Fitting a minibinder to a transposase family protein

The binder covers a stretch of loops and helices on a transposase family protein from Gammaproteobacteria. The loops there are rich in aromatic and other nonpolar side chains, while the helices present mostly charged ones.

Target sequence: MTNILNWPDYNVNQVHESKYDYQVYAELKYPPLFCIHYYTSDLVGFGKRTEILMHGKRVGIHLNRKRFKCQSCNKTFYELVSRKDEKRRMTKRLIEYIERESQERTFLSIADDIGVDEKTIRNIFQDYCEREEEQLKFEMPKWLGIDEIHIIKKPR

The starting binder, 66 residues forming two helices: SERARQLRQMIEANVNMQRLHMARINRIEAESSSPEAERIADRLLDRILELQRQAYDLMRELKRVQ

Every structure and binding outcome here comes from computation rather than experiment. Each round alters the running best, initially the starting design, and is judged against it. Residues belong to the binder unless marked as the target's.

Q: Round 1 puts leucine in place of Asp42, which rests against target Arg83, and glutamate in place of Gln52, which grazes target Leu80. Does this weaken binding?

A: Yes, it is predicted to, and the starting design stays. No reliable binding arrangement emerges, so contacts cannot explain the loss.

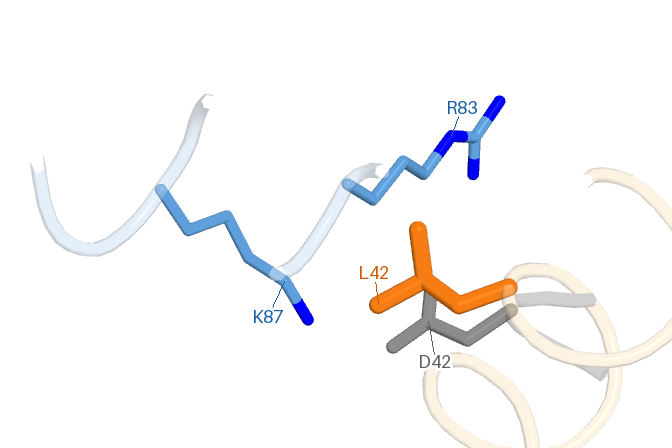
Leucine in place of Asp42, overlaid on the earlier pose near target Arg83 and Lys87, with the old side chain gray, the new one orange and target residues blue. In every panel, a dashed line is a polar contact in that particular model; only those that persist from model to model count as bonds in the text.

Q: Round 2 puts methionine in place of Gln18, which brushes target Tyr39, and threonine in place of Arg39, which forms salt bridges with target Glu130 and Glu134. Is this harmful or helpful to the complex?

A: Helpful, by a large predicted margin, and this becomes the running best. The binder shifts: Met18, Arg19 and Met22 settle against target Phe34, and Arg19 hydrogen-bonds to the backbone of target Tyr39. Val15 loses its packing, and Thr39 only skims target Arg131. Flexible, nonpolar methionine suits an aromatic ring, so better coverage of target Phe34 may outweigh the lost salt bridges, though neither substitution is tested alone.

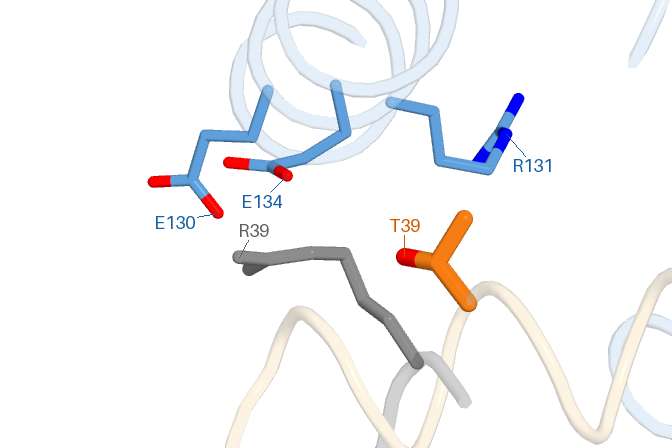
Threonine in place of Arg39, with target Glu130, Arg131 and Glu134.

Q: Round 3 puts glycine in place of Glu36, isoleucine in place of Ala41, glutamate in place of Asp42 and threonine in place of Leu45. Glu36 lies against the like-charged target Glu134, Ala41 has no steady partner, Asp42 touches target Arg83, and Leu45 touches target Leu80 and Arg83. Is the variant better, worse or the same as the running best?

A: Better, as modelled, and all four substitutions carry forward. Ile41, Glu42 and Thr45 surround target Arg83, with Thr45 hydrogen-bonding to it. Glu42 also touches target Lys84 and forms a salt bridge with target Arg131, while Ile48 joins Thr45 on target Leu80. The added polar contacts and Gly36's relief of charge repulsion may each contribute.

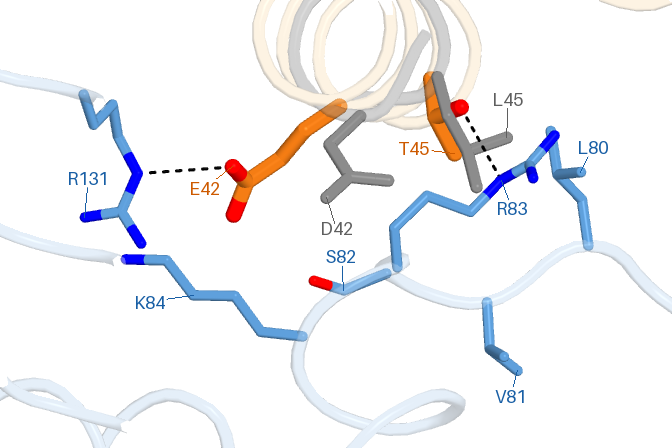
Threonine in place of Leu45 and glutamate in place of Asp42, with target Leu80, Arg83, Lys84 and Arg131.

Q: Round 4 puts leucine in place of Met22, which spans target Phe34, Ile36 and Tyr39, and threonine in place of Ile48, which leans on target Leu80. Does this weaken binding?

A: Yes, predicted binding falls sharply, so neither is kept. Leu22 misses target Tyr39, and Thr45 loses its hydrogen bond, although Thr48 still meets target Leu80. Branched leucine may lack methionine's reach, and threonine offers less nonpolar surface than isoleucine.

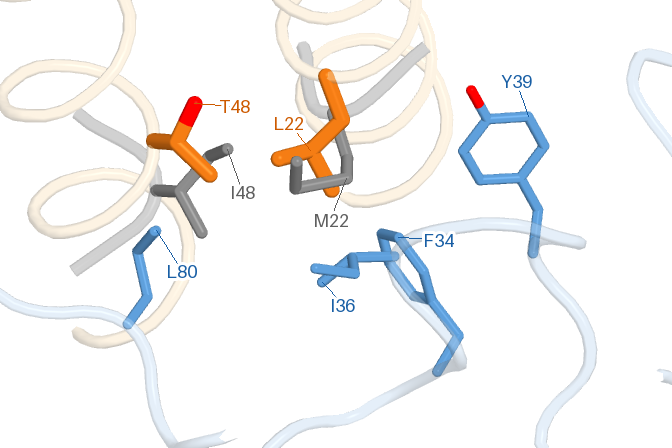
Leucine in place of Met22 and threonine in place of Ile48, with target Phe34, Ile36, Tyr39 and Leu80.

Q: Round 5 puts leucine in place of Met18, tyrosine in place of both Glu38 and Thr39, and phenylalanine in place of Gln52. Met18 covers target Leu33 and Phe34, Glu38 pairs with target Lys87, and Thr39 skims target Arg131. Gln52 lies against target Tyr30 and hydrogen-bonds to its backbone. Is this harmful or helpful?

A: Very harmful in the prediction, and the set is dropped. The binder has no dependable placement. Phenylalanine cannot supply glutamine's hydrogen bond, nor tyrosine glutamate's charge, and either loss could matter.

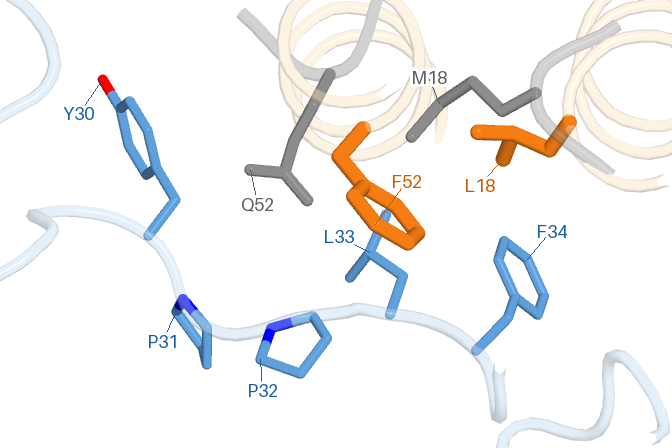
Phenylalanine in place of Gln52 and leucine in place of Met18, with target Tyr30 through Phe34.

Q: Round 6 puts leucine in place of Met22, which contacts target Phe34, Ile36 and Tyr39, and glutamate in place of Arg27, which has no steady target contact. Is the variant better, worse or the same?

A: Much worse, as computed, and it is set aside. Leu22 again misses target Tyr39, and Arg19 and Ala23 stop packing there. Glu42 gains a salt bridge to target Lys92, but Glu29 loses its bridge to target Arg83. Suspicion of Leu22 grows, although the charge reversal may also contribute.

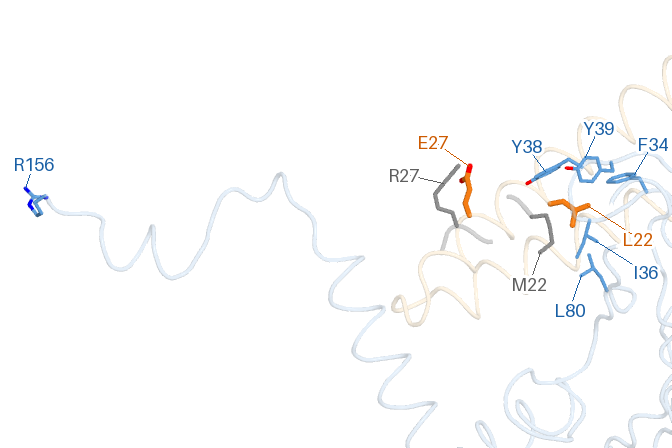
Leucine in place of Met22 and glutamate in place of Arg27, with target Phe34, Ile36 and Tyr39.

Q: Round 7 puts phenylalanine in place of both Arg19 and Ile40. Arg19 lies along target Phe34 and Tyr39, hydrogen-bonding to the latter's backbone, while Ile40 has no regular target contact. Does this weaken binding?

A: Yes, a large drop is predicted, and the running best stands. Phe19 touches only target Tyr39, and Phe40 finds no partner. The binder shifts, taking Met22 off target Phe34 and Tyr39. Arginine's hydrogen bond may help hold the first helix in position.

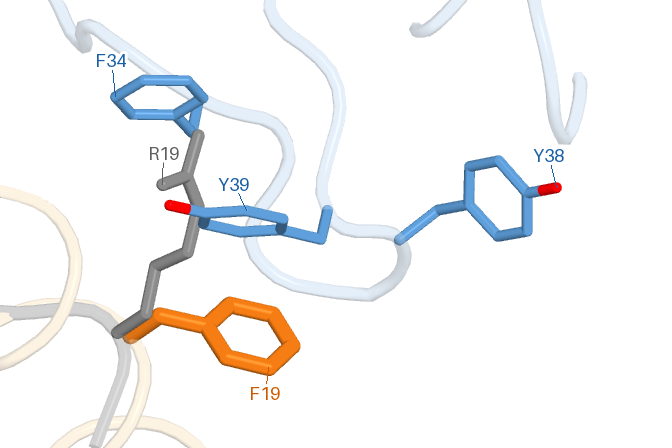
Phenylalanine in place of Arg19, with target Phe34, Tyr38 and Tyr39.

Q: Round 8 puts alanine in place of Asp46, which forms a salt bridge with target Lys92, and lysine in place of Arg53, which rests on target Pro8 and Tyr30. Is this harmful or helpful?

A: Harmful, as modelled, so neither stays. Ala46 makes no steady contact, and Lys53 keeps only target Tyr30. Glu42 picks up target Lys92, but Glu29 and Glu38 lose their salt bridges, suggesting poorer charge pairing overall.

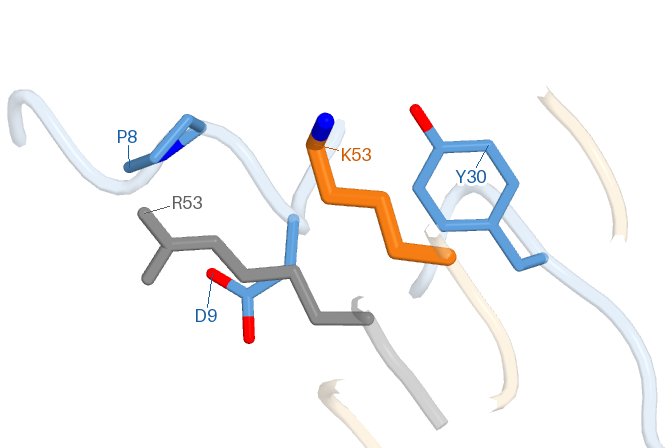
Lysine in place of Arg53, with target Pro8, Asp9 and Tyr30.

Q: Round 9 puts glutamine in place of Ile41, which presses on target Arg83, and isoleucine in place of Gln52, which hydrogen-bonds to the backbone of target Tyr30. Is the variant better, worse or the same?

A: Much worse in predicted binding, and it is discarded. Its placement is uncertain, but isoleucine's inability to make that hydrogen bond is one plausible cause.

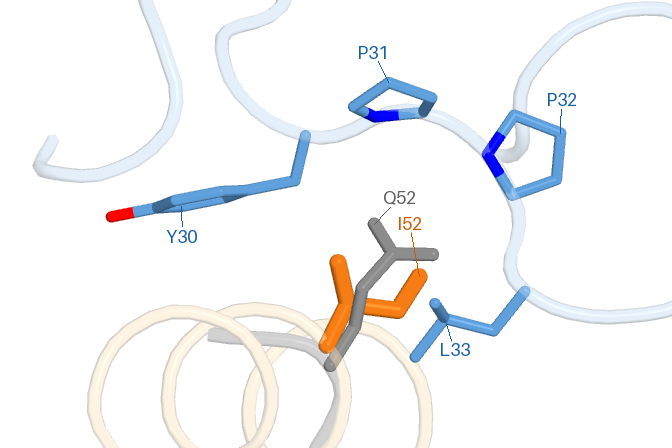
Isoleucine in place of Gln52, overlaid on the earlier pose, with target Tyr30 through Leu33.

Q: Round 10 puts leucine in place of Ala23, glutamate in place of Asn26, alanine in place of Thr45 and arginine in place of Asp46. Ala23 touches target Tyr39, and Asn26 hydrogen-bonds to that residue and the backbone of target Ile36. Thr45 hydrogen-bonds to target Arg83, and Asp46 pairs with target Lys92. Does this weaken binding?

A: Yes, it is expected to, and nothing carries forward. Leu23 still touches target Tyr39, but those hydrogen bonds and the salt bridge disappear. Arg46 sits against target Arg83, where like charges probably repel.

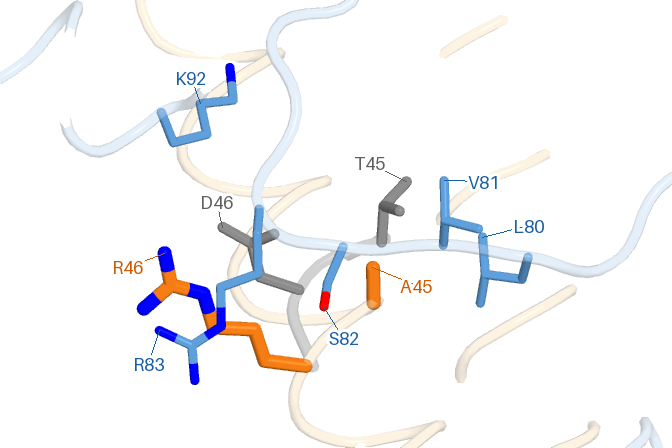
Alanine in place of Thr45 and arginine in place of Asp46, with target Leu80, Arg83 and Lys92.

Q: Round 11 puts tryptophan in place of Arg24, arginine in place of Glu29, proline in place of Glu42 and glutamine in place of Arg43. Arg24 has no steady target partner, Glu29 pairs with target Arg83, Glu42 pairs with target Arg131, and Arg43 hydrogen-bonds to target Gln135. Is this harmful or helpful?

A: Harmful, by prediction, and the running best remains. The binder shifts, those polar links vanish, and Trp24 adds no lasting contact. Removing acids beside a basic surface probably costs something, and proline may distort the second helix.

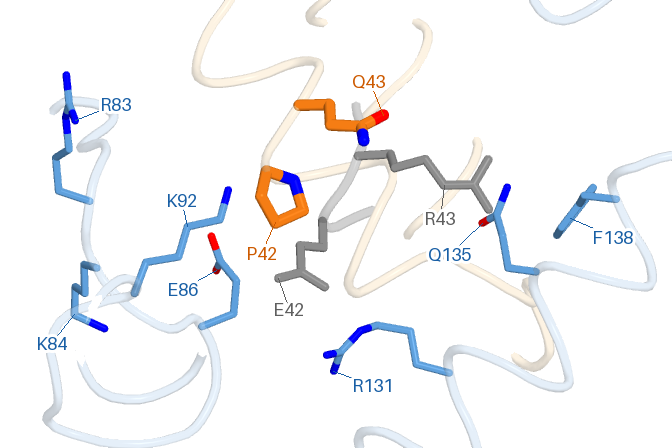
Proline in place of Glu42 and glutamine in place of Arg43, with target Arg83, Lys84, Arg131 and Gln135.

Q: Round 12 puts methionine in place of both Arg27 and Leu49, and valine in place of both Leu44 and Thr45. Arg27 and Leu44 lack steady target contacts, Thr45 engages target Leu80 and Arg83, and Leu49 covers target Leu80 and Val81. Is the variant better, worse or the same?

A: Much worse, as computed, and it is not kept. Met49 meets target Asp9 and Val81, while Val45 only brushes target Leu80 through Ser82. Valine has threonine's shape without its hydroxyl, so the lost hydrogen bond may matter, along with looser packing on target Leu80.

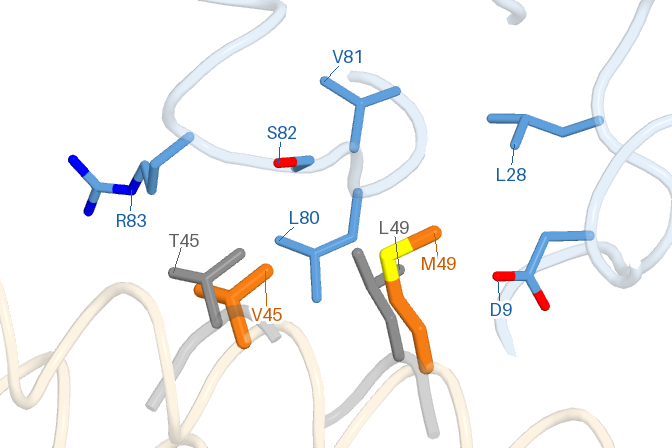
Methionine in place of Leu49 and valine in place of Thr45, with target Asp9 and Leu80 through Arg83.

Q: Round 13 puts arginine in place of Ile25, which grazes target Arg83, and glutamate in place of Arg27, which has no steady target contact. Does this weaken binding?

A: Yes, greatly in the prediction, and both are dropped. Arg25 touches target Leu80 and forms a salt bridge with target Glu86, while Glu27 stays unengaged. The binder moves, however, breaking the salt bridges of Glu29 and Glu38 and lifting Ile41 off target Arg83. The new contacts seem not to repay those losses.

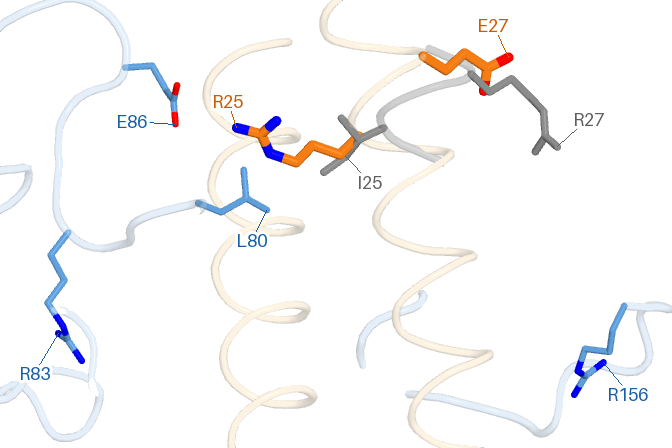
Arginine in place of Ile25 and glutamate in place of Arg27, with target Leu80, Arg83 and Glu86.

Q: Round 14 puts glutamine in place of both Arg19 and Arg53, alanine in place of Glu29 and methionine in place of Gln52. Arg19 and Gln52 hydrogen-bond to the target backbone, Glu29 pairs with target Arg83, and Arg53 touches target Pro8 and Tyr30. Is this harmful or helpful?

A: Very harmful, as modelled, and the set is discarded. No trustworthy arrangement appears, perhaps because several polar anchors change at once.

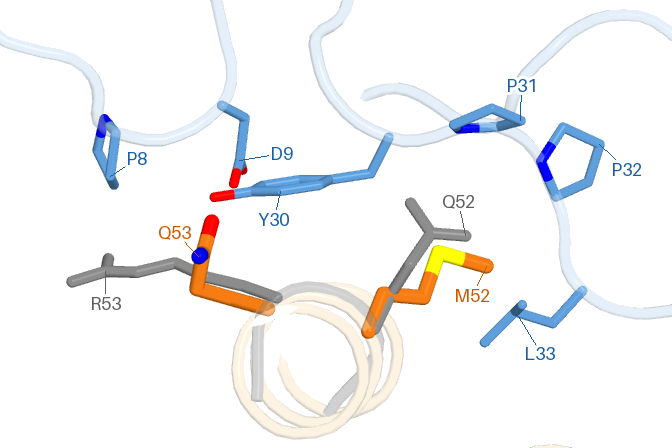
Methionine in place of Gln52 and glutamine in place of Arg53, overlaid on the earlier pose, with target Pro8 and Tyr30 through Leu33.

Q: Round 15 puts tyrosine in place of Val15, lysine in place of Pro35, glutamine in place of Thr45 and tryptophan in place of Arg53. Val15 skims target Leu33 and Phe34, and Pro35 has no steady partner. Thr45 meets target Leu80 and Arg83, and Arg53 meets target Pro8 and Tyr30. Is the variant better, worse or the same?

A: Much worse, by prediction, leaving the running best unchanged. The larger side chains may crowd the interface, but the placement is too uncertain to tell.

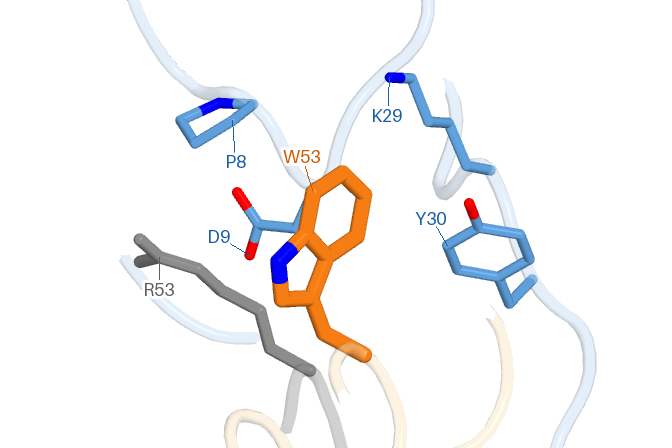
Tryptophan in place of Arg53, with target Pro8, Asp9, Lys29 and Tyr30.

Q: Round 16 puts valine in place of Glu29, tyrosine in place of Glu42, threonine in place of Tyr56 and tryptophan in place of Met59. The glutamates pair with target Arg83 and Arg131, respectively. Tyr56 covers target Tyr30, Pro31 and Leu33, hydrogen-bonding to the proline's backbone, and Met59 touches target Leu33. Does this weaken binding?

A: Yes, the computed loss is large, and none is kept. No reliable complex emerges, and the missing charges and loss of Tyr56's broad ring are both possible causes.

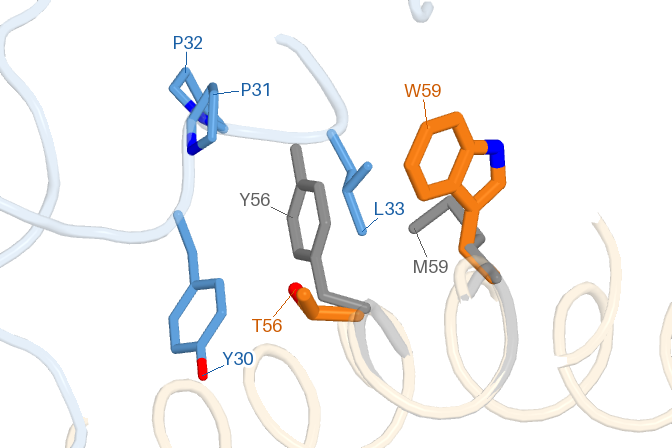
Threonine in place of Tyr56 and tryptophan in place of Met59, overlaid on the earlier pose, with target Tyr30 through Leu33.

Q: Round 17 puts tyrosine in place of both Arg19 and Arg47, phenylalanine in place of Leu20 and lysine in place of Gln52. Arg19 and Gln52 hydrogen-bond to the backbone at target Tyr39 and Tyr30, respectively, while Leu20 and Arg47 lack steady target contacts. Is this harmful or helpful?

A: Very harmful to predicted binding, and the set is dropped. The binder cannot be placed with confidence, possibly because those backbone hydrogen bonds are disturbed.

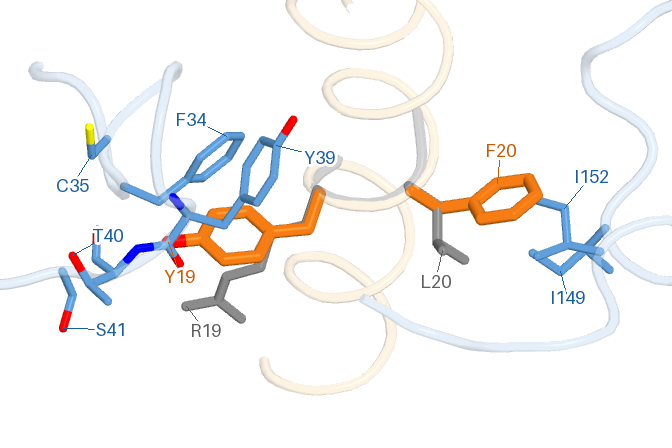
Tyrosine in place of Arg19 and phenylalanine in place of Leu20, overlaid on the earlier pose, with target Phe34 and Tyr39.

The overall best is the round 3 design, carrying Met18, Gly36, Thr39, Ile41, Glu42 and Thr45. Its interface is confidently modelled, and it is predicted to bind far better than the start.

Final sequence: SERARQLRQMIEANVNMMRLHMARINRIEAESSSPGAETIIERLTDRILELQRQAYDLMRELKRVQ

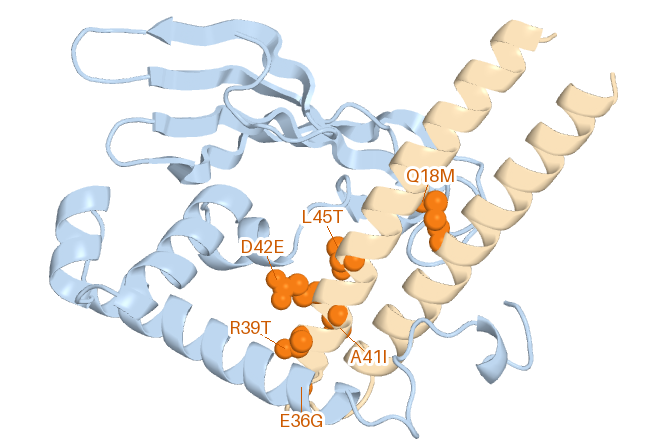
The final complex, with the target pale blue, the binder pale orange and side chains that differ from the start as orange spheres.

Because substitutions always come in groups, the preferences of single positions are inferences. On the first helix, the predictions favor flexible methionines at 18 and 22 around target Phe34, with Arg19 and Asn26 hydrogen-bonding to the same loop. On the second, they favor nonpolar Ile48 and Leu49 on target Leu80, and Gln52, Arg53, Tyr56 and Met59 along target Tyr30 to Leu33. Every variant that replaces Gln52 lacks a reliable placement.

Facing the target's basic residues, the predictions favor acids at binder positions 29, 38, 42 and 46, with Ile41 and the small, hydrogen-bonding Thr45 against target Arg83. They argue against an acid beside target Glu134, a positive charge at binder position 29 or 46, leucine at 22, aromatic rings at 19, and trading hydrogen bonds to the target backbone for nonpolar bulk.